# Designing a Minibinder for a CheY-like Receiver Domain: A Worked Example

The target is a CheY-type chemotaxis protein, or a CheY-like receiver domain, from *Cyclonatronum*. CheY proteins relay chemotaxis signals in bacteria. The binder is an 84-residue helical minibinder.

Target sequence: MRFEVLVIDDDQITLMLHKTLVSRAGLHNDAKKFLNGKLALDHIIENDADDIAYLALLDINMPVMDGWGFMDGYLAANLKSKLYVVMITSSVDNPDRERAESYPMVIDYFTKPVVKEQVAKLSEHEAIKPLLSA

Starting binder sequence: QREQLSEEERQREIRETIRILIAAMRQEEGGISDEELDRILELDDEEKVRIYRNLSEEEQRAILRYLSQNPDFMREFMEMLREN

The two are predicted to dock like this:
């Protein structure tokens, strides 16, 4: 099973930090950066296969295609790949948290700023851990 | 998440994140390898704060904008600046 980590945010500094946190936390050495949900979704569709899994660190509020649109687009495409999502936001808004939890691919919800220890704990998640021992 | 961490442990996690952000900004500016990132992270806080102070105003503001999303992060960063 091939494994990719995607960091998806419209802010370049946030993308840089999150990619570095993913590496420093030992989760993945080469996370891919995307400035909006559309670019990330296109990447997943273009590379779709039944032997790849994705973990997306996904910002909610983005231009072009927001985090909700990204997940809706993935579901609508009926893809062969597996997708796991951590939603990331500036807001502690409970309606957004409840909405995120209704998506089957969402495994966690972080608020910015994100700390390395939150990212490191993803290595222990039952869906992610098998992907790291390939 | 806060309910599972002591205040002291959370402060350490916040400061580590700030250190990583400073080092990553320096790495991006200079095209520095992952080996150099490791070297920067081993520097003491006086040296890391000096790196921050030598960043461009635009880079400094970007760090402040990201950290300002949580007042605990801004408070720890201002204390790091004051101490160094």
């Amino acid at each position: 099973m091939r494994f990719e980590v995607l960091v998806i945010d419209d802010d370049q500094i946030t993308l840089m930090l999150h990619k570095t946190l993913v590496s420093r936390a030992g989760l993945h050495n080469d996370a891919k950066k995307f400035l909006n949900g559309k670019l990330a979704l296109d990447h997943i569709i273009e590379n779709d296969a039944d032997d790849i899994a994705y973990l997306a660190l996904l910002d909610i509020n983005m231009p072009v295609m927001d985090g909700w649109g990204f997940m809706d687009g993935y579901l609508a495409a009926n893809l062969k790949s597996k997708l796991y999502v951590v939603m990331i936001t500036s807001s502690v808004d409970n309606p957004d948290r409840e909405r995120a939890e209704s998506y089957p691919m969402v495994i966690d919800y972080f608020t910015k700023p994100v700390v390395k220890e939150q990212v490191a704990k993803l290595s222990e998640h039952e869906a992610i851990k098998p992907l790291l021992s390939a | 998440q806060r309910e599972q961490l002591s205040e002291e442990e959370r402060q350490r996690e916040i400061r580590e994140t700030i250190r990583i952000l400073i080092a990553a900004m320096r790495q991006e500016e200079g095209g520095i390898s992952d080996e150099e990132l490791d070297r920067i992270l081993e520097l003491d806080d006086e040296e890391k704060v000096r790196i921050y102070r030598n960043l461009s105003e635009e880079e400094q503001r970007a760090i402040l904008r990201y950290l300002s999303q949580n007042p605990d992060f801004m408070r720890e960063f201002m204390e790091m600046l004051r101490e160094n």

All structures and changes in binding described here are computed, not measured in a laboratory.

The site combines a target helix, running from Q12 to R24, with the loop K112 to V115 and the residues K116, E117 and K121 just beyond it. S90 lies at one edge. The surface is mixed: I13, M16, L17 and L21 are greasy, while R24, K112, K116 and K121 are positively charged. The starting binder lays its helix 1 across this surface. Helix 2 reaches R24, and helix 4 and the start of helix 5 cover the loop.

Each trial changes the parent sequence, the best design so far.

## 1. Q4M + A24Y

The pair is disfavored by the calculation, and the parent sequence stays. Binder Q4, in a loop, has no steady target contact before or after mutation. A24, on helix 1, packs against target M16 and T20; Y24 keeps M16, gains I13 and loses T20. Nearby, binder M25 lets go of M16 and A62 lets go of I13. Tyrosine's bulk may crowd this close-packed spot, though the pair was not separated.

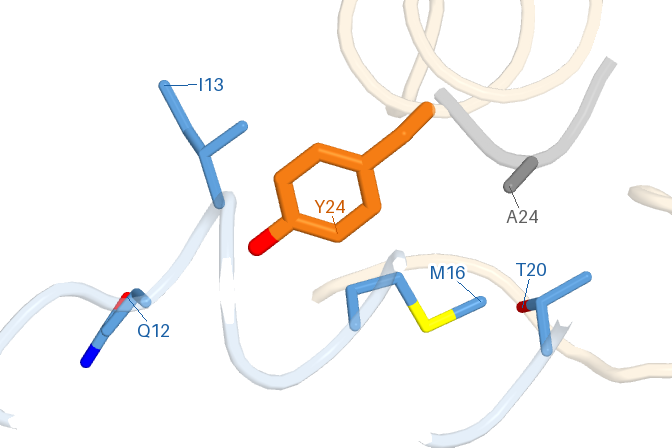
Binder A24Y, with the old side chain in gray, the new one in orange and target residues Q12, I13, M16 and T20 in blue. The close-ups each come from a single predicted structure, whose polar contacts are dashed; the discussion ignores those that don't recur across predictions.

## 2. L21I + A24L

Predicted affinity is essentially unchanged, so the parent sequence is kept. Both residues are on helix 1. I21 packs on target L17 just as L21 did, and L24 holds M16 but gives up T20. Elsewhere, binder E13 gains a hydrogen bond to the backbone of E117, while M25 loses M16. Swapping one greasy side chain for another probably preserves the character of this surface, with gains and losses roughly balancing.

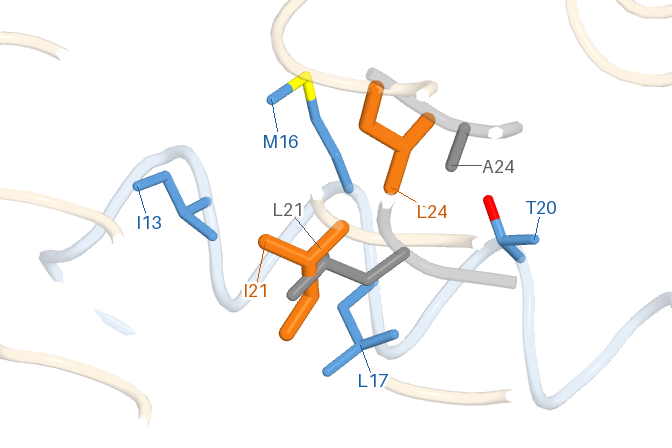
Binder L21I and A24L beside target residues I13, M16, L17 and T20.

## 3. E13F + Q69E

Predicted affinity falls sharply, and the parent sequence stands. In the parent, E13 on helix 1 packs on target E117 despite their like charges, and Q69 on helix 4 packs on K112. The model finds no reliable placement for the double mutant, so there are no new contacts to compare. A negative side chain near K112 might have been expected to help, so the old contacts do not explain the fall, nor can it be assigned to either mutation.

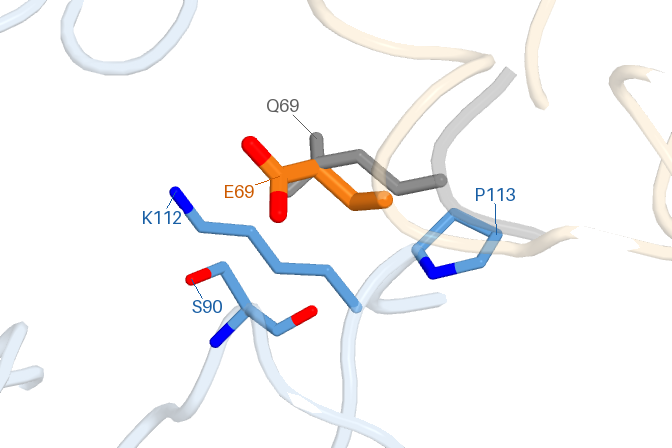
Binder Q69E near target residues S90, K112 and P113.

## 4. E16Y

This single mutation is strongly disfavored by the calculation; the parent sequence is retained. E16, on helix 1, packs on target K116 and forms a salt bridge with it, while lying near the like-charged E117. With tyrosine here, the binder no longer settles into a dependable pose. A likely reason is the loss of the negative charge that pairs with K116.

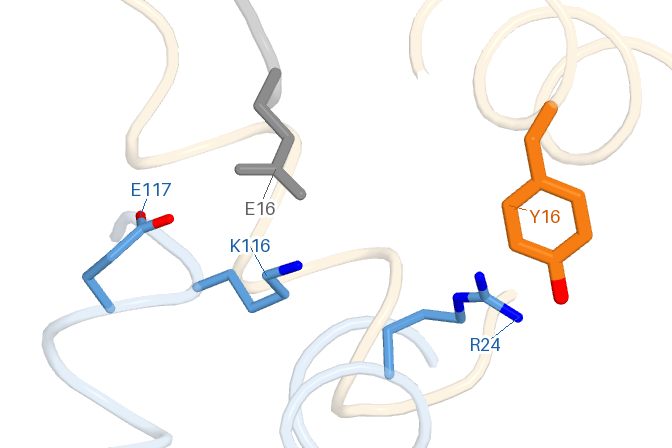
Binder E16Y, laid onto the earlier design's pose, with target residues R24, K116 and E117.

## 5. E16K + L37Q

The calculation strongly disfavors this pair, and the parent sequence does not change. E16K replaces the partner of target K116 with a second positive charge, which would be expected to repel it. L37, on helix 2, only grazes T20 and R24 in the parent, and Q37 makes that position polar. The predicted pose is unreliable, and the two effects cannot be separated.

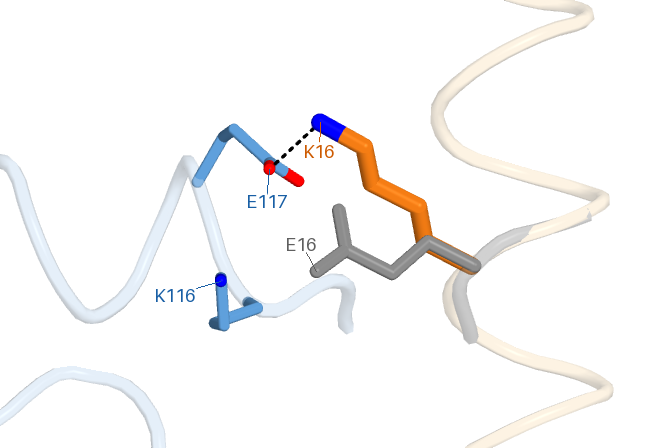
Binder E16K facing target residues K116 and E117.

## 6. Y66F

Predicted affinity drops by a large margin, so Y66 remains. This helix 4 tyrosine packs on target T14, L17, K112 and P113, and also hydrogen-bonds to H18 and to the backbone of V114. Phenylalanine keeps the ring but lacks the hydroxyl group, and no trustworthy pose results. Losing the hydroxyl's hydrogen bonding is the probable cause.

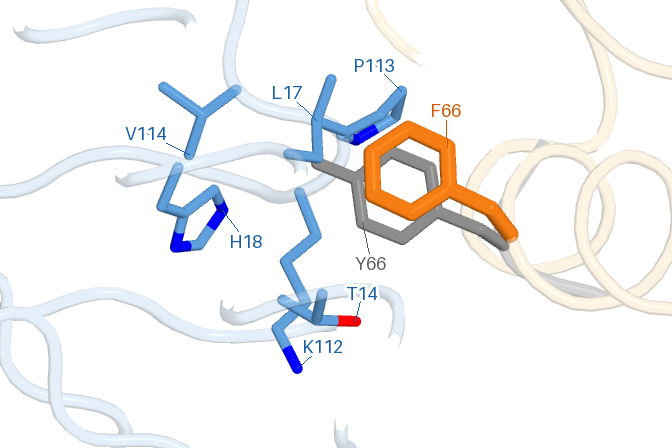
Binder Y66F among target residues T14, L17, H18, K112, P113 and V114.

## 7. A24F + L41F

The result is a large predicted loss, and the parent sequence is carried on. A24 packs on target M16 and T20 from helix 1; L41 packs on R24 from helix 2. Both become larger and aromatic, and the model cannot place the binder with confidence. Crowding at position 24 is a plausible contributor, but L41F may share the blame.

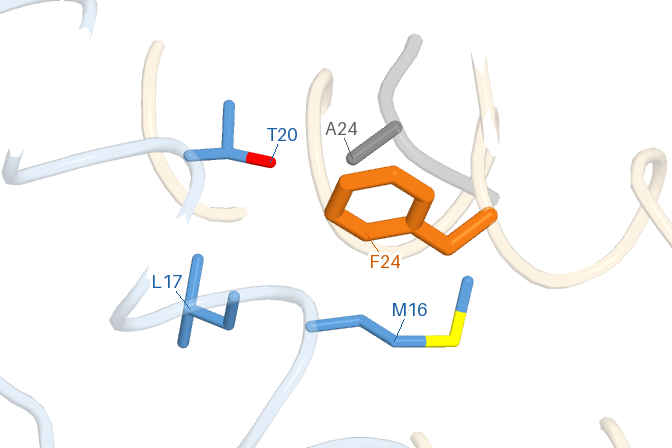
Binder A24F near target residues M16, L17 and T20.

## 8. E16K + L41V

Predicted affinity again falls steeply, leaving the parent sequence in place. E16K sets lysine against target K116 in place of a salt bridge, while L41V shortens a side chain that packs on R24. No dependable pose emerges. Repulsion between the lysines is a reasonable inference, but the share due to L41V is unknown.

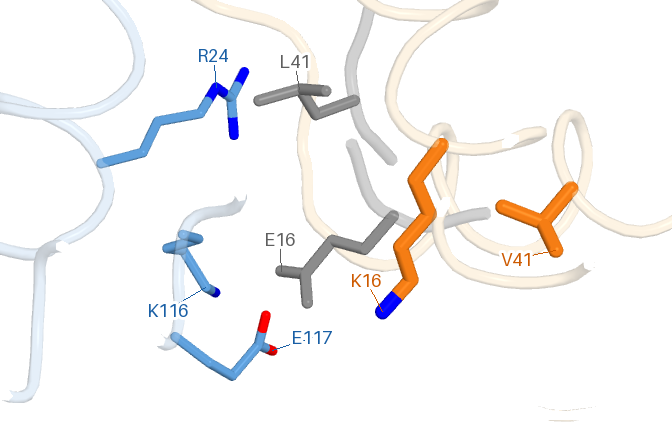
Binder E16K and L41V near target residues R24, K116 and E117.

## 9. L37F

Predicted affinity rises, and L37F joins the parent sequence. On helix 2, L37 merely brushes target T20 and R24, whereas F37 packs on both. The larger aromatic side chain probably fills space that leucine leaves partly open.

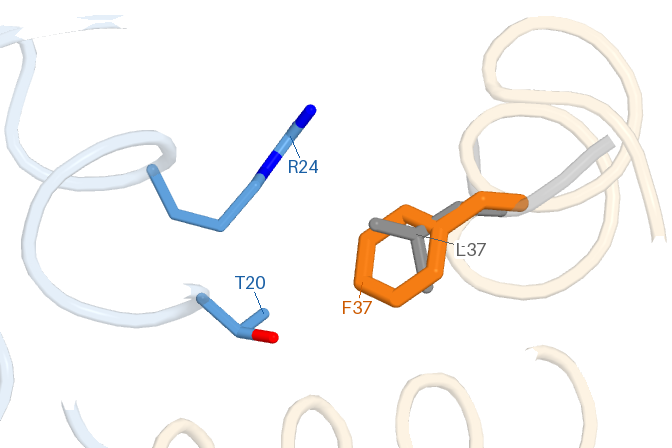
Binder L37F against target residues T20 and R24.

## 10. E13L

The calculation strongly disfavors this mutation, so E13 is kept. L13 still packs on target E117 and adds V115, while binder I20 exchanges R24 for T20. Leucine even removes the like charge facing E117. The listed contacts therefore do not account for the size of the fall; they show only that extra greasy packing here is not enough.

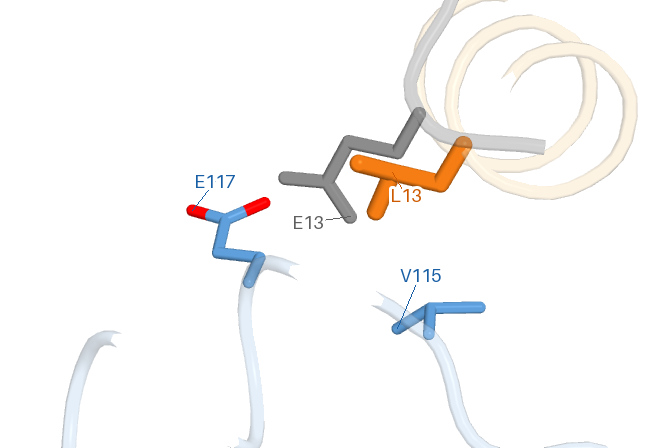
Binder E13L beside target residues V115 and E117.

## 11. F73L

Predicted affinity falls far below that of the parent sequence, which remains in use. F73, at helix 5, packs on target P113 and V115; L73 keeps only P113. Farther away, binder Y66 loses its hydrogen bond to H18, and I20 loses K116 and R24 while gaining T20. The smaller, non-aromatic leucine probably covers the loop less well.

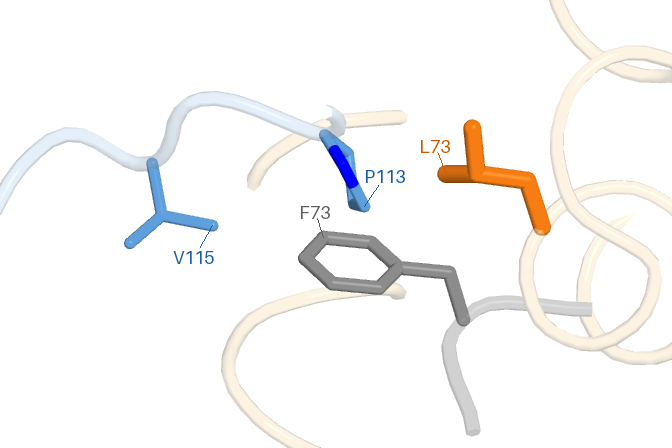
Binder F73L beside target residues P113 and V115.

## 12. E16H + Q69G

The pair is heavily disfavored by the calculation, and neither mutation is carried forward. E16 forms a salt bridge with target K116, but H16 hardly reaches it. Q69 hydrogen-bonds to S90 and packs on K112, whereas G69 makes only slight contact with S90, K112 and P113. Both mutations strip away interactions, glycine by having no side chain to offer, so their effects remain entangled.

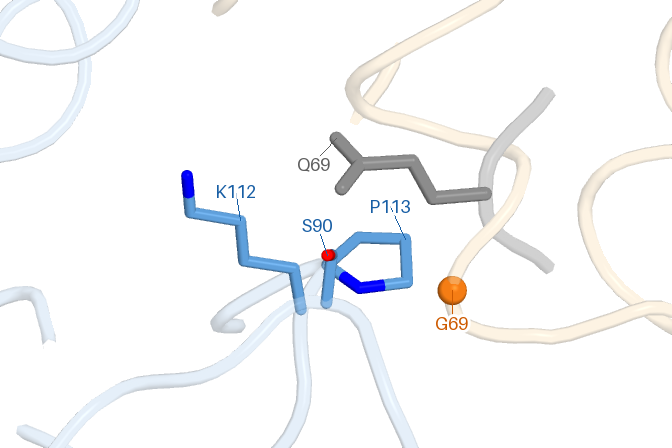
Binder Q69G near target residues S90, K112 and P113.

## 13. Q1S + M25Q

Predicted affinity rises, and both mutations enter the parent sequence. Residue 1, in a loop, has no steady target contact as either glutamine or serine. On helix 1, M25 packs on target I13 and M16, while Q25 keeps only I13. The whole pose shifts: binder L5 now packs on E117, and E13 packs on V115 and hydrogen-bonds to the backbone of K116. I20 loses R24 and K116, and A24 loses T20. The gain may come from this rearrangement rather than from Q25's own contacts, but the pair was not separated.

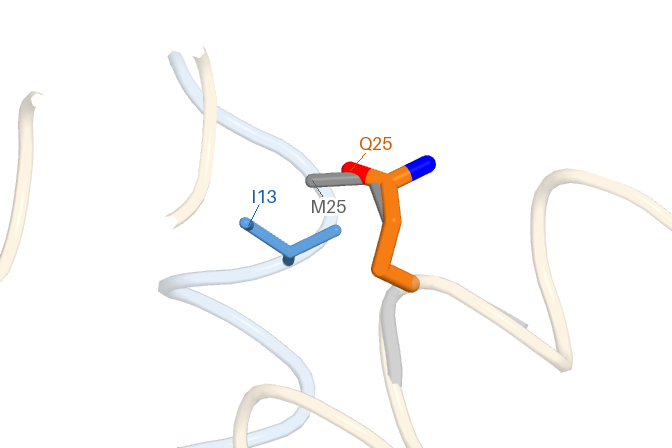
Binder M25Q near target residue I13, with the old binder laid onto the new pose.

## 14. E3Q + Q27A

This pair is disfavored by the calculation, and the parent sequence holds. In the parent, the backbone of loop residue E3 hydrogen-bonds to target K121; Q3 has no steady contact. Q27, on helix 1, touches M16 only lightly, and A27 not at all. New contacts appear elsewhere, including binder I20 with R24 and Q69 with S90, but they do not compensate. Since E3 bonds through its backbone, the side-chain change does not directly explain that loss.

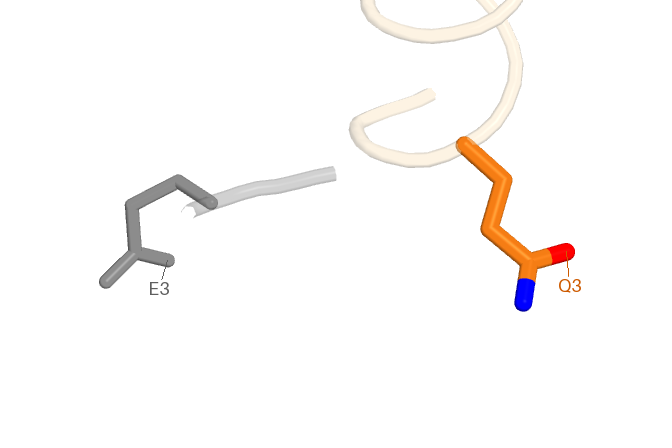
Binder E3Q, with the old binder laid onto the new pose and no target residue close enough to be drawn.

## 15. T17V + A62S

The calculation sees almost no difference, so the parent sequence is left as it was. T17, on helix 1, packs on target L17 and hydrogen-bonds to the backbone of V114. V17 cannot make that side-chain bond, but it keeps L17 and adds V115. On helix 4, A62 skims I13, and S62 skims D11 as well. Added greasy packing may offset the lost hydrogen bond.

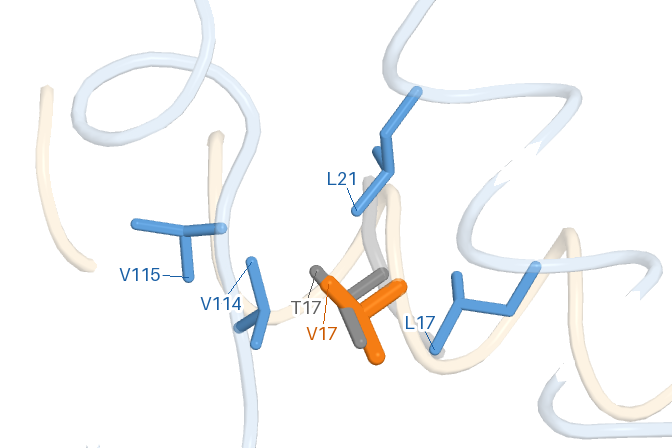
Binder T17V among target residues L17, L21, V114 and V115.

## 16. E28V + Q69L

Predicted affinity stays level, and the parent sequence is not replaced. E28, at the end of helix 1, packs on target Q12; V28 adds I13. On helix 4, L69 gives up Q69's hydrogen bond to S90 but packs on S90, K112 and P113. Here too, greasy contact may make up for lost polarity, at least in this combination.

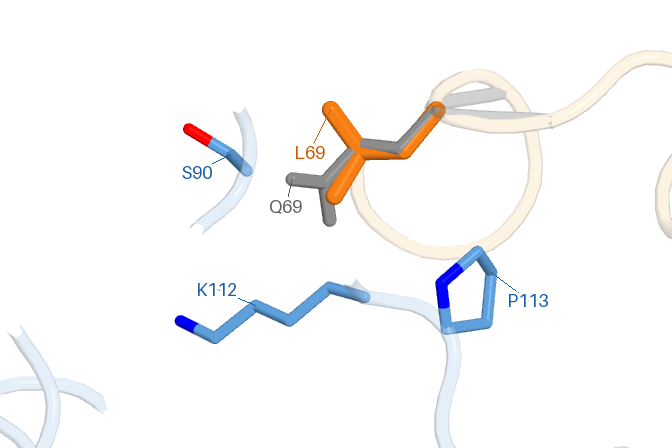
Binder Q69L near target residues S90, K112 and P113.

## 17. I20F + D34K

Predicted affinity collapses, and the parent sequence is unchanged. I20, on helix 1, packs on target L17, T20 and L21, while D34 on helix 2 barely meets M16. The double mutant has no reliable pose. Phenylalanine may be too large for isoleucine's place, but D34K also reverses a charge, so the cause stays open.

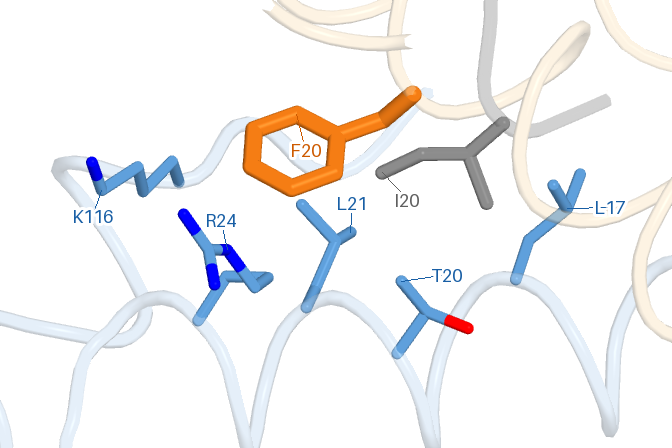
Binder I20F near target residues L17, T20, L21, R24 and K116.

## The best design

The best design carries Q1S, M25Q and L37F, and its predicted affinity is far above that of the starting binder.

Final binder sequence: SREQLSEEERQREIRETIRILIAAQRQEEGGISDEEFDRILELDDEEKVRIYRNLSEEEQRAILRYLSQNPDFMREFMEMLREN

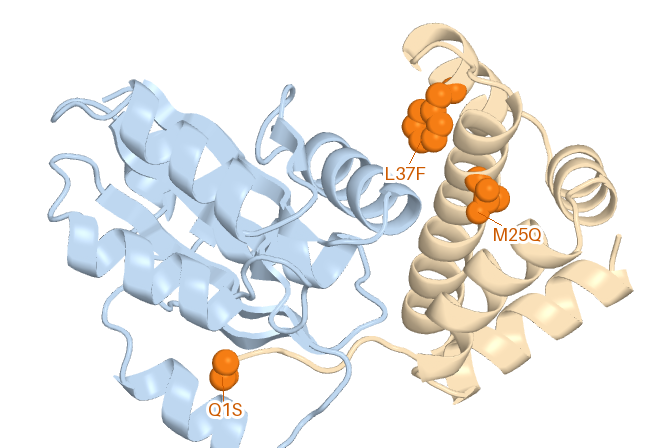
The whole final complex, with the target in pale blue, the binder in pale orange and the side chains that differ from the start as orange spheres.

## What this target wants from a binder

The predictions favor a negative side chain at binder position 16, facing target K116. Every replacement tried there, whether aromatic, positive or histidine, is far worse, although only E16Y was tested alone. In the final model E16 also forms a salt bridge with R24. Glutamate is favored at 13 too, where it hydrogen-bonds to the backbone of K116 and E117 in the final model; leucine alone is far worse.

The loop from K112 to V115 calls for aromatic side chains. Position 66 needs tyrosine, with its hydroxyl as well as its ring, and position 73 favors phenylalanine over leucine. Position 37 also rewards phenylalanine, which packs on M16 and T20 in the final model.

Along helix 1, small or moderately sized greasy residues suit the target helix. At 24, alanine is favored and leucine is tolerated alongside L21I, while the aromatic replacements do worse in their pairs. Isoleucine at 20 is the safer choice, though I20F was never tested alone. Glutamine at 25 belongs to a favored pair, but its own share is unknown.

Some positions look more forgiving. Valine at 17 and leucine at 69 each leave the prediction level within their pairs, so the hydrogen bonds they give up seem replaceable by packing. Above all, the predictions advise against placing positive charge opposite K116, removing the hydroxyl of Y66, or assuming that more greasy contact always helps.